The target is a bacterial transposase IS200-like domain-containing protein.

Target sequence: MSHTYAQNMIHVVFSTKDRRKSISLEFQPKMWAYSAAICKKQGIFVHAVGGMEDHVHFLIQVPPTMALAKAVLAIKSNSSRWANEEGHTFAWQQGCAPFSVSASIVPAVVRYIRDQKAHHRKMSFDEEFLVLLKKHGIEFDPNFVFG

Starting nanobody, numbered sequentially along the chain: QVQLQESGGGLVQAGGSLRLSCAASGGTYRINYMAWFRQAPGKAREFAAGIQKYDGEPDYEDSVKGRFTISRDNAKNTMYLQMNSLKPEDTAVYYCAAAHFVFDKGYYPPEFFDYWGKGTQVTVSS

The two are predicted to dock like this:
């Protein structure tokens, strides 16, 4: 990749299985830190991590030689395994929502991810997810979007 | 290689002020968060204040809110900690730390931080 000038910034969102509140406020810092360490080992640069008891947001920079699906799988599979090893009953919902991000809006996305708790005082994850899909122009079937 | 160099520590009387500086050098492009930790004699290293690369509210531990102000000059890659109304309990080695990513508001364990300075002593006499 000696002549590739790429900055693949991806806002990735995924929830716990059935949106269970499996990531307690006390557990969140450990889960976020472990997930970032997984990324570091895989060469994925994390700009921000944040979320709620039932979902997580990442802003990551994926190497141009790495498939996006591989990056997400590495985060989800390793963090789920680790959480169960730590004594939590835990699973992620199948699927994810990766959204491309231009460099010019990175600060706004970082702020959005950091302020998740304030954002969700009035809005559920399901509501947030539908807004994100519409904002990014993604067609979806309401009967399948969460399942 | 990112390197962090603290300065501005010293001896000050209770009620006084100090300003700490932390200059970052090397590959600083991917530093998105910087913080001050402090370690009093016989205690664990604990978060005092932090600031992100992007616009946003700084983070403060409750015991320093209203007395300490953290700021950052991105052009100089330098972070500052203005410490006012200092108390003997503020006596500690103050460490600059930097991380590649921003975490949501709350707990900032030392494990988040990829780079650490050597520390600067702050001593507050009664």
């Amino acid at each position: 990749m000696s002549h590739t000038y790429a900055q693949n910034m991806i806002h990735v969102v995924f929830s716990t299985k059935d949106r269970r509140k499996s990531i307690s406020l006390e557990f969140q810092p450990k889960m976020w830190a472990y997930s970032a360490a997984i990324c570091k080992k895989q060469g994925i640069f994390v700009h921000a991590v944040g979320g709620m008891e039932d979902h997580v947001h990442f802003l990551i920079q994926v190497p141009p030689t790495m498939a996006l699906a591989k990056a997400v799988l590495a985060i989800k599979s390793n963090s789920s395994r680790w959480a169960n090893e730590e004594g939590h009953t835990f699973a992620w919902q199948q699927g994810c929502a990766p959204f491309s991000v231009s460099a010019s809006i990175v600060p706004a996305v970082v702020r959005y991810i950091r302020d998740q708790k304030a954002h969700h005082r009035k809005m559920s994850f399901d509501e947030e997810f539908l807004v994100l899909l519409k904002k990014h122009g993604i067609e979806f079937d309401p009967n399948f979007v969460f399942g | 290689q990112v390197q962090l160099q603290e300065s501005g520590g010293g001896l000050v009387q209770a009620g006084g002020s100090l300003r700490l500086s932390c200059a970052a050098s090397g590959g600083t492009y991917r530093i998105n968060y910087m913080a001050w930790f402090r370690q009093a004699p016989g205690k664990a290293r604990e978060f005092a204040a932090g600031i992100q690369k992007y616009d946003g509210e700084p983070d403060y531990e409750d015991s320093v809110k209203g007395r300490f102000t953290i700021s950052r000059d991105n052009a100089k890659n330098t972070m500052y900690l203005q410490m006012n109304s200092l108390k003997p309990e503020d006596t500690a080695v103050y460490y600059c730390a930097a991380a590649h990513f921003v975490f949501d508001k709350g707990y900032y364990p030392p494990e988040f931080f990829d780079y650490w300075g050597k520390g600067t002593q702050v001593t507050v006499s009664s």

All structures and changes in binding described here are computed predictions, and none has been measured.

## Position 105

What comes of changing binder lysine 105 to arginine, where the lysine lies against target Arg114 and forms a salt bridge with Asp115? The mutant ranks about level, so the baseline stands. Arginine keeps the bridge and adds a backbone hydrogen bond to Arg114, but their like charges and a backbone bond lost elsewhere may offset this.

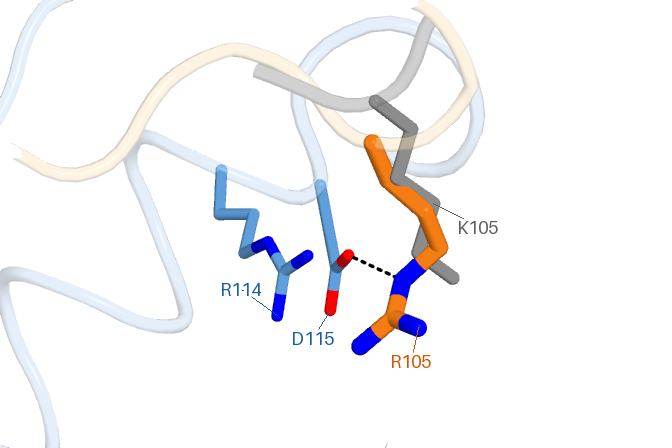
Lysine 105 (gray) to arginine (orange), with target Arg114 and Asp115 (blue). Dashes in these pictures mark polar contacts in a single prediction; some don't hold up in repeat predictions, and the text doesn't count them.

## Position 112

Binder Phe112, in CDR3, touches target Ala33, so how does phenylalanine 112 to tyrosine fare? It is computed to be favorable and becomes the baseline. The ring now rests on target Pro29 and Trp32, probably a broader seat, and binder His100 gains a hydrogen bond to target Lys40.

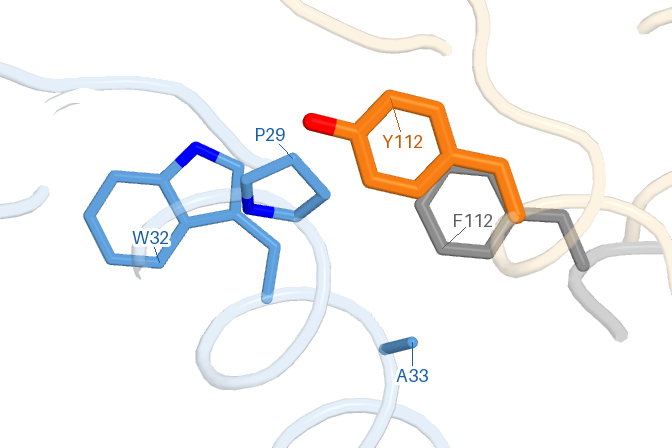
Phenylalanine 112 to tyrosine, with target Pro29, Trp32 and Ala33.

## Position 101

What about phenylalanine 101 to tyrosine, where the binder's ring nestles among target Trp32, Ala36, Val46 and Val49? This ranks far lower. Tyrosine trades Trp32 for target His47, and the largely nonpolar patch probably accommodates a hydroxyl poorly.

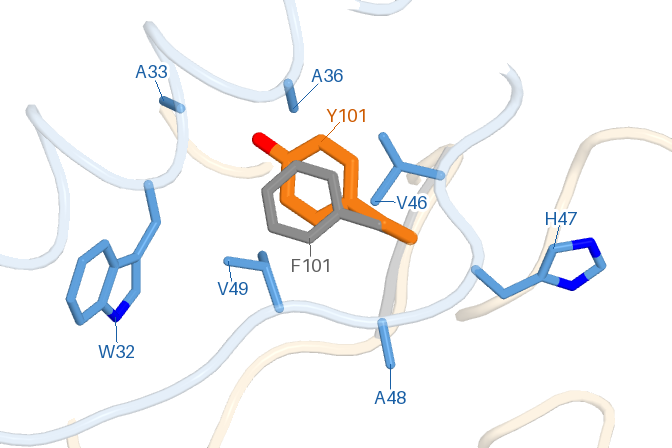
Phenylalanine 101 to tyrosine, with target Trp32, Ala36, Val46, His47 and Val49.

## Positions 29 and 104

Binder Tyr29 grazes target Phe45, while binder Asp104 hydrogen-bonds to target Trp32 and the Gly51 backbone and pairs with Lys117. What follows from tyrosine 29 to asparagine plus aspartate 104 to serine? The pair is expected to hurt greatly. Asn29 has no lasting contact, and Ser104 only brushes target Trp32 and Val49. Losing the aspartate's polar bonds is a plausible cause, though this mutant cannot separate the replacements.

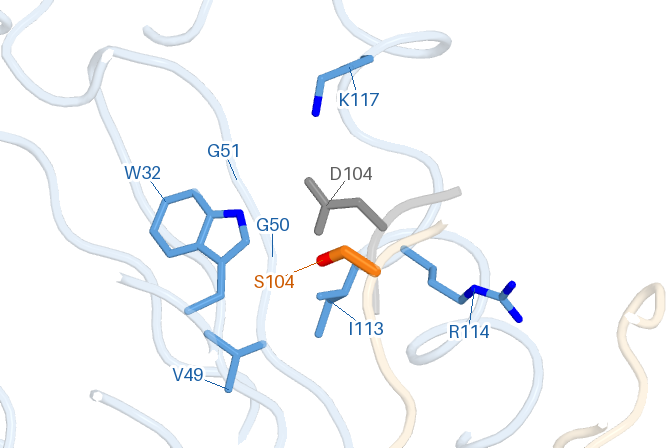
Aspartate 104 to serine, with target Trp32, Val49, Gly51 and Lys117.

## Position 112 again

With the binder's ring resting on target Pro29 and Trp32, what does tyrosine 112 to arginine do? The mutant is far inferior by the score. No reliable pose emerges, so it is only an inference that a flexible, charged chain cannot stand in for the ring.

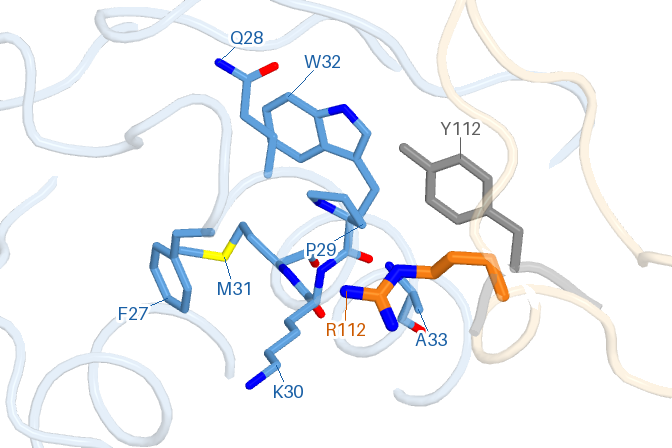
Tyrosine 112 to arginine, laid onto the baseline pose, near target Pro29, Trp32 and Ala33.

## Position 103

Binder Phe103 makes a backbone hydrogen bond with target Arg114, so what happens with phenylalanine 103 to tyrosine? It is computed to be strongly unfavorable. Tyrosine leans on target Trp32 and Val49, while binder Tyr54, His100 and Val102 each lose contact with a partner. The extra bulk may unsettle the loop.

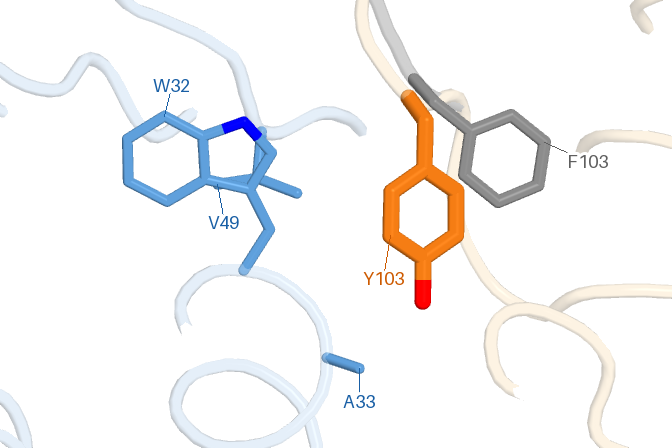
Phenylalanine 103 to tyrosine, with target Trp32, Ala33 and Val49.

## A polar side chain at 112

How does tyrosine 112 to asparagine fare at the binder's contact with target Pro29 and Trp32? It ranks much lower. Asparagine merely skims target Ala33, apparently too short and polar to cover the surface an aromatic ring reaches.

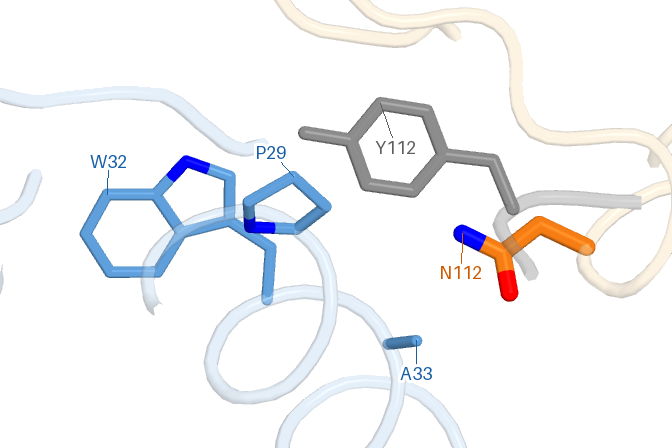
Tyrosine 112 to asparagine, with target Pro29, Trp32 and Ala33.

## Position 100

Binder His100 touches and hydrogen-bonds to target Lys40, so what is the effect of histidine 100 to phenylalanine? The replacement is expected to hurt badly. Phenylalanine still touches Lys40 but cannot hydrogen-bond to it, and a large nonpolar ring may be a poor neighbor for that charge.

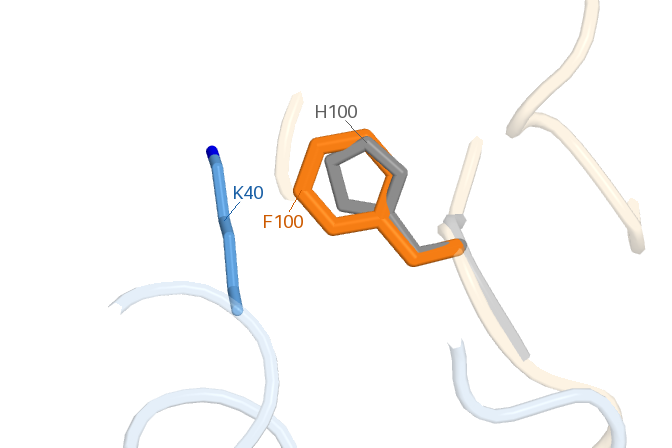
Histidine 100 to phenylalanine, with target Lys40.

## Position 54

In CDR2, binder Tyr54 hydrogen-bonds to target His47 and lies against Val106 and Val110. What does tyrosine 54 to phenylalanine bring? By the score, it is greatly inferior. The model finds no dependable pose, but since only the hydroxyl is removed, the bond to His47 probably matters.

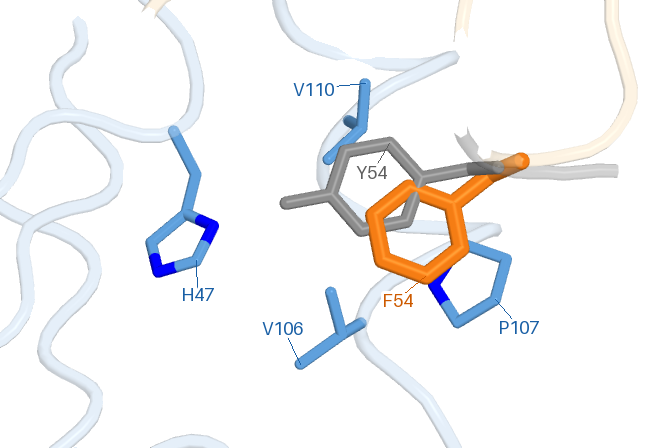
Tyrosine 54 to phenylalanine, with target His47, Val106, Pro107 and Val110.

## Positions 100 and 105

Binder His100 bonds to target Lys40, and binder Lys105 engages target Arg114 and Asp115. What if histidine 100 to threonine accompanies lysine 105 to arginine? The mutant ranks higher, and both replacements enter the baseline. Thr100 lightly touches target Phe45 and Val46, while Arg105 keeps the Asp115 salt bridge.

The bond to Lys40 is evidently dispensable, and a smaller residue may simply fit better at 100. Arginine alone was neutral earlier, which points toward threonine or the combination, but threonine is untested alone.

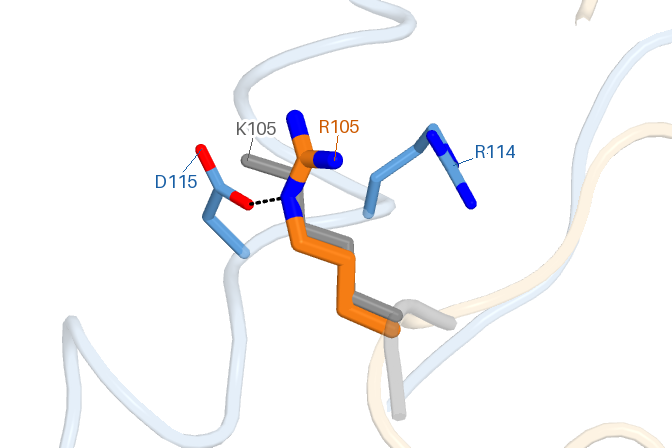
Lysine 105 to arginine, with target Arg114 and Asp115.

## Position 103 again

Where the binder's steady contact is a backbone bond to target Arg114, how does phenylalanine 103 to alanine perform? It is expected to help and is carried forward. Alanine only grazes target Trp32, Val49 and Arg114, so new contacts do not explain the gain. Relief of crowding would fit both this result and the tyrosine one.

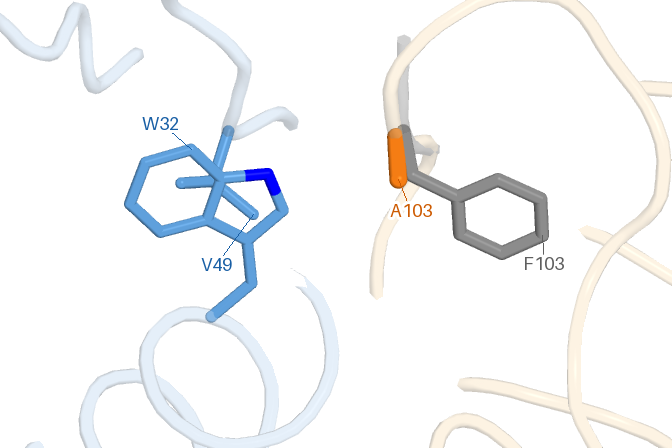
Phenylalanine 103 to alanine, with target Trp32 and Val49.

## Position 29

Binder Tyr29, in CDR1, now has no lasting target contact, so what does tyrosine 29 to asparagine do alone? The ranking is essentially unchanged, and the baseline stays. Asparagine also makes no lasting contact, which suggests that Ser104 contributed to the earlier pair's drop, though the baseline has since changed.

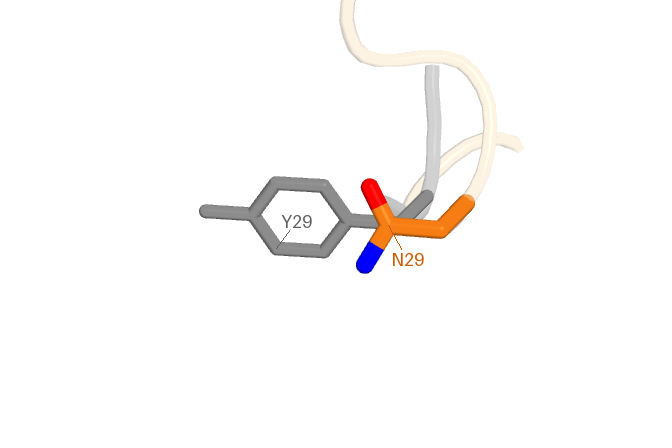
Tyrosine 29 to asparagine, with no target residue close enough to draw.

## Positions 58 and 104

Binder Pro58 has no persistent partner, whereas binder Asp104 bonds to target Trp32, Gly51 and Lys117. What results from proline 58 to threonine with aspartate 104 to serine? The pair is computed to be roughly neutral and is not kept. Serine gives up the aspartate's bonds, but Thr58 makes a backbone hydrogen bond with target Arg114, and binder Asp55 and Glu57 gain salt bridges to target Arg111. These CDR2 gains may compensate.

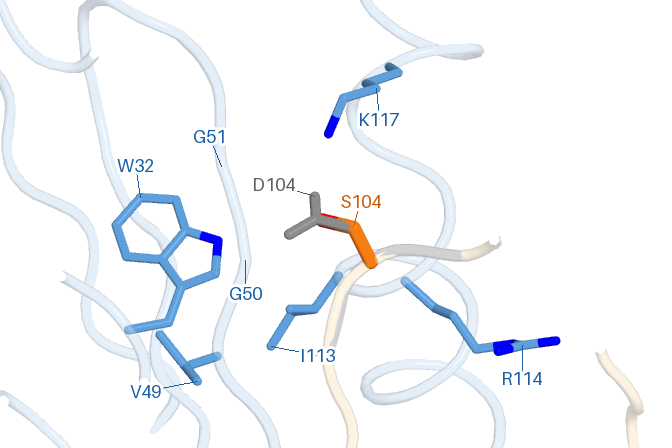
Aspartate 104 to serine, with target Trp32, Gly51, Arg114 and Lys117.

## Position 54 again

What happens with tyrosine 54 to lysine, where the binder's ring bonds to target His47 and covers Val106, Pro107 and Val110? This is computed to be highly unfavorable. Lysine finds no stable contact, and binder Asp104 loses its bond to target Trp32. The site seems to need a ring and a hydroxyl together.

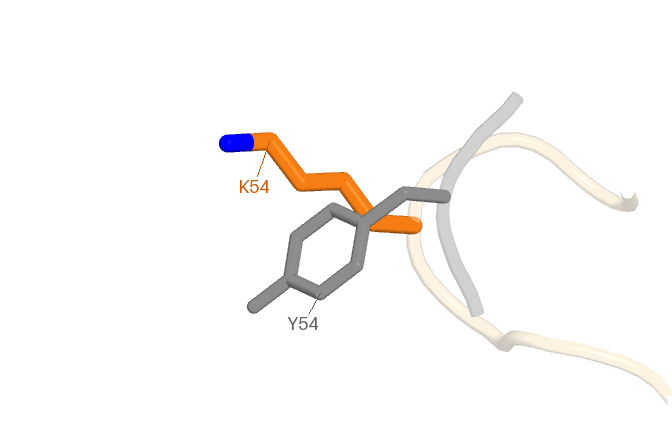
Arginine-free close-up of tyrosine 54 to lysine, with the old binder laid onto the new pose and no target residue close enough to draw.

## A ring at 105

Binder Arg105 pairs with target Asp115 and lies along Arg114, so how does arginine 105 to histidine compare? It ranks lower. Histidine moves to target Gln28, Pro29 and Trp32, hydrogen-bonding to the tryptophan. This apparently cannot make up for losing the Asp115 bridge, binder Tyr54's bond to target His47, and binder Asp59's bridge to target Arg114.

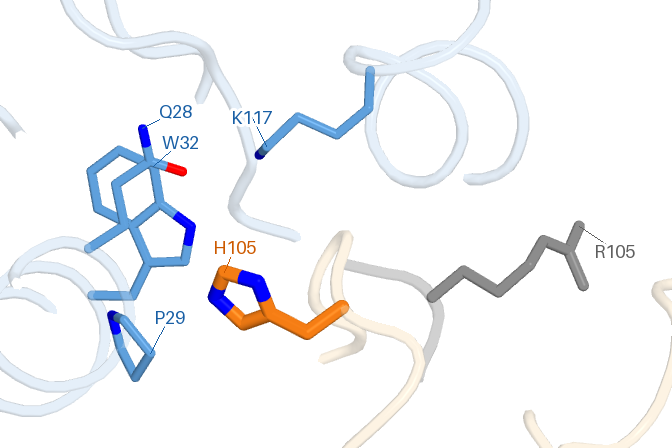
Arginine 105 to histidine, with the old binder laid onto the new pose, near target Gln28, Pro29 and Trp32.

## A short side chain at 105

And arginine 105 to serine, at the same binder contact with target Arg114 and Asp115? The mutant is inferior by the score. Serine holds no steady contact, and binder Tyr54 again loses its bond to target His47. Reaching Asp115 probably takes a long, positive side chain.

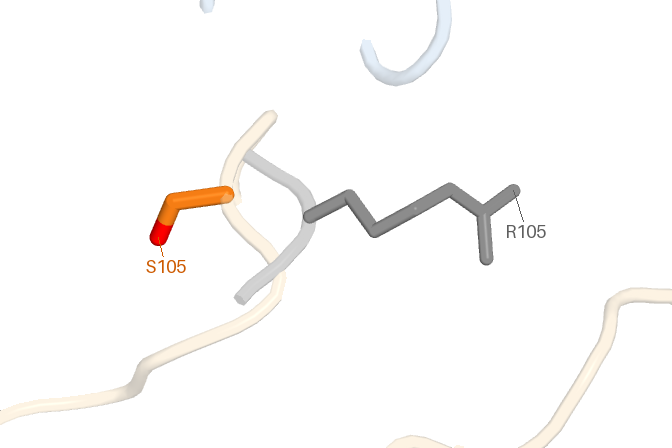
Arginine 105 to serine, with the old binder laid onto the new pose and no target residue close enough to draw.

## What the predictions favor

The best design carries histidine 100 to threonine, phenylalanine 103 to alanine, lysine 105 to arginine and phenylalanine 112 to tyrosine. It ranks far higher than the start, with a confidently predicted interface.

Final sequence: QVQLQESGGGLVQAGGSLRLSCAASGGTYRINYMAWFRQAPGKAREFAAGIQKYDGEPDYEDSVKGRFTISRDNAKNTMYLQMNSLKPEDTAVYYCAAATFVADRGYYPPEYFDYWGKGTQVTVSS

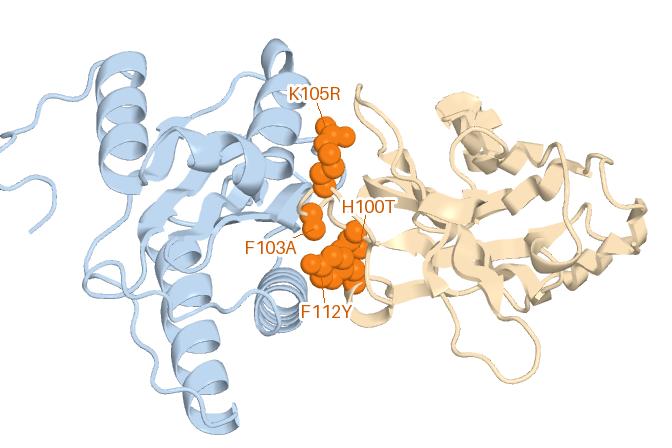
The final complex, with the target pale blue, the binder pale orange and the changed side chains as orange spheres.

The predictions favor aromatic side chains at binder positions 54, 101 and 112. Tyr54 bonds to target His47 and covers Val106, Pro107 and Val110. Phe101 fills the nonpolar patch around target Ala36, Val46 and Val49, and Tyr112 rests on target Pro29 and Trp32.

Binder Val102, never varied, pairs its backbone with the target strand at His47 and Val49. Position 105 favors arginine or lysine to reach target Asp115. Acidic binder residues 59, 104 and 114 meet target Arg114, Lys117 and Lys40, respectively, although the loss of Asp104 is tolerated alongside Thr58.

Small side chains are favored at binder position 103 and, less certainly, at 100. The replacements to avoid are phenylalanine at 100, tyrosine at 101 or 103, phenylalanine or lysine at 54, histidine or serine at 105, and arginine or asparagine at 112.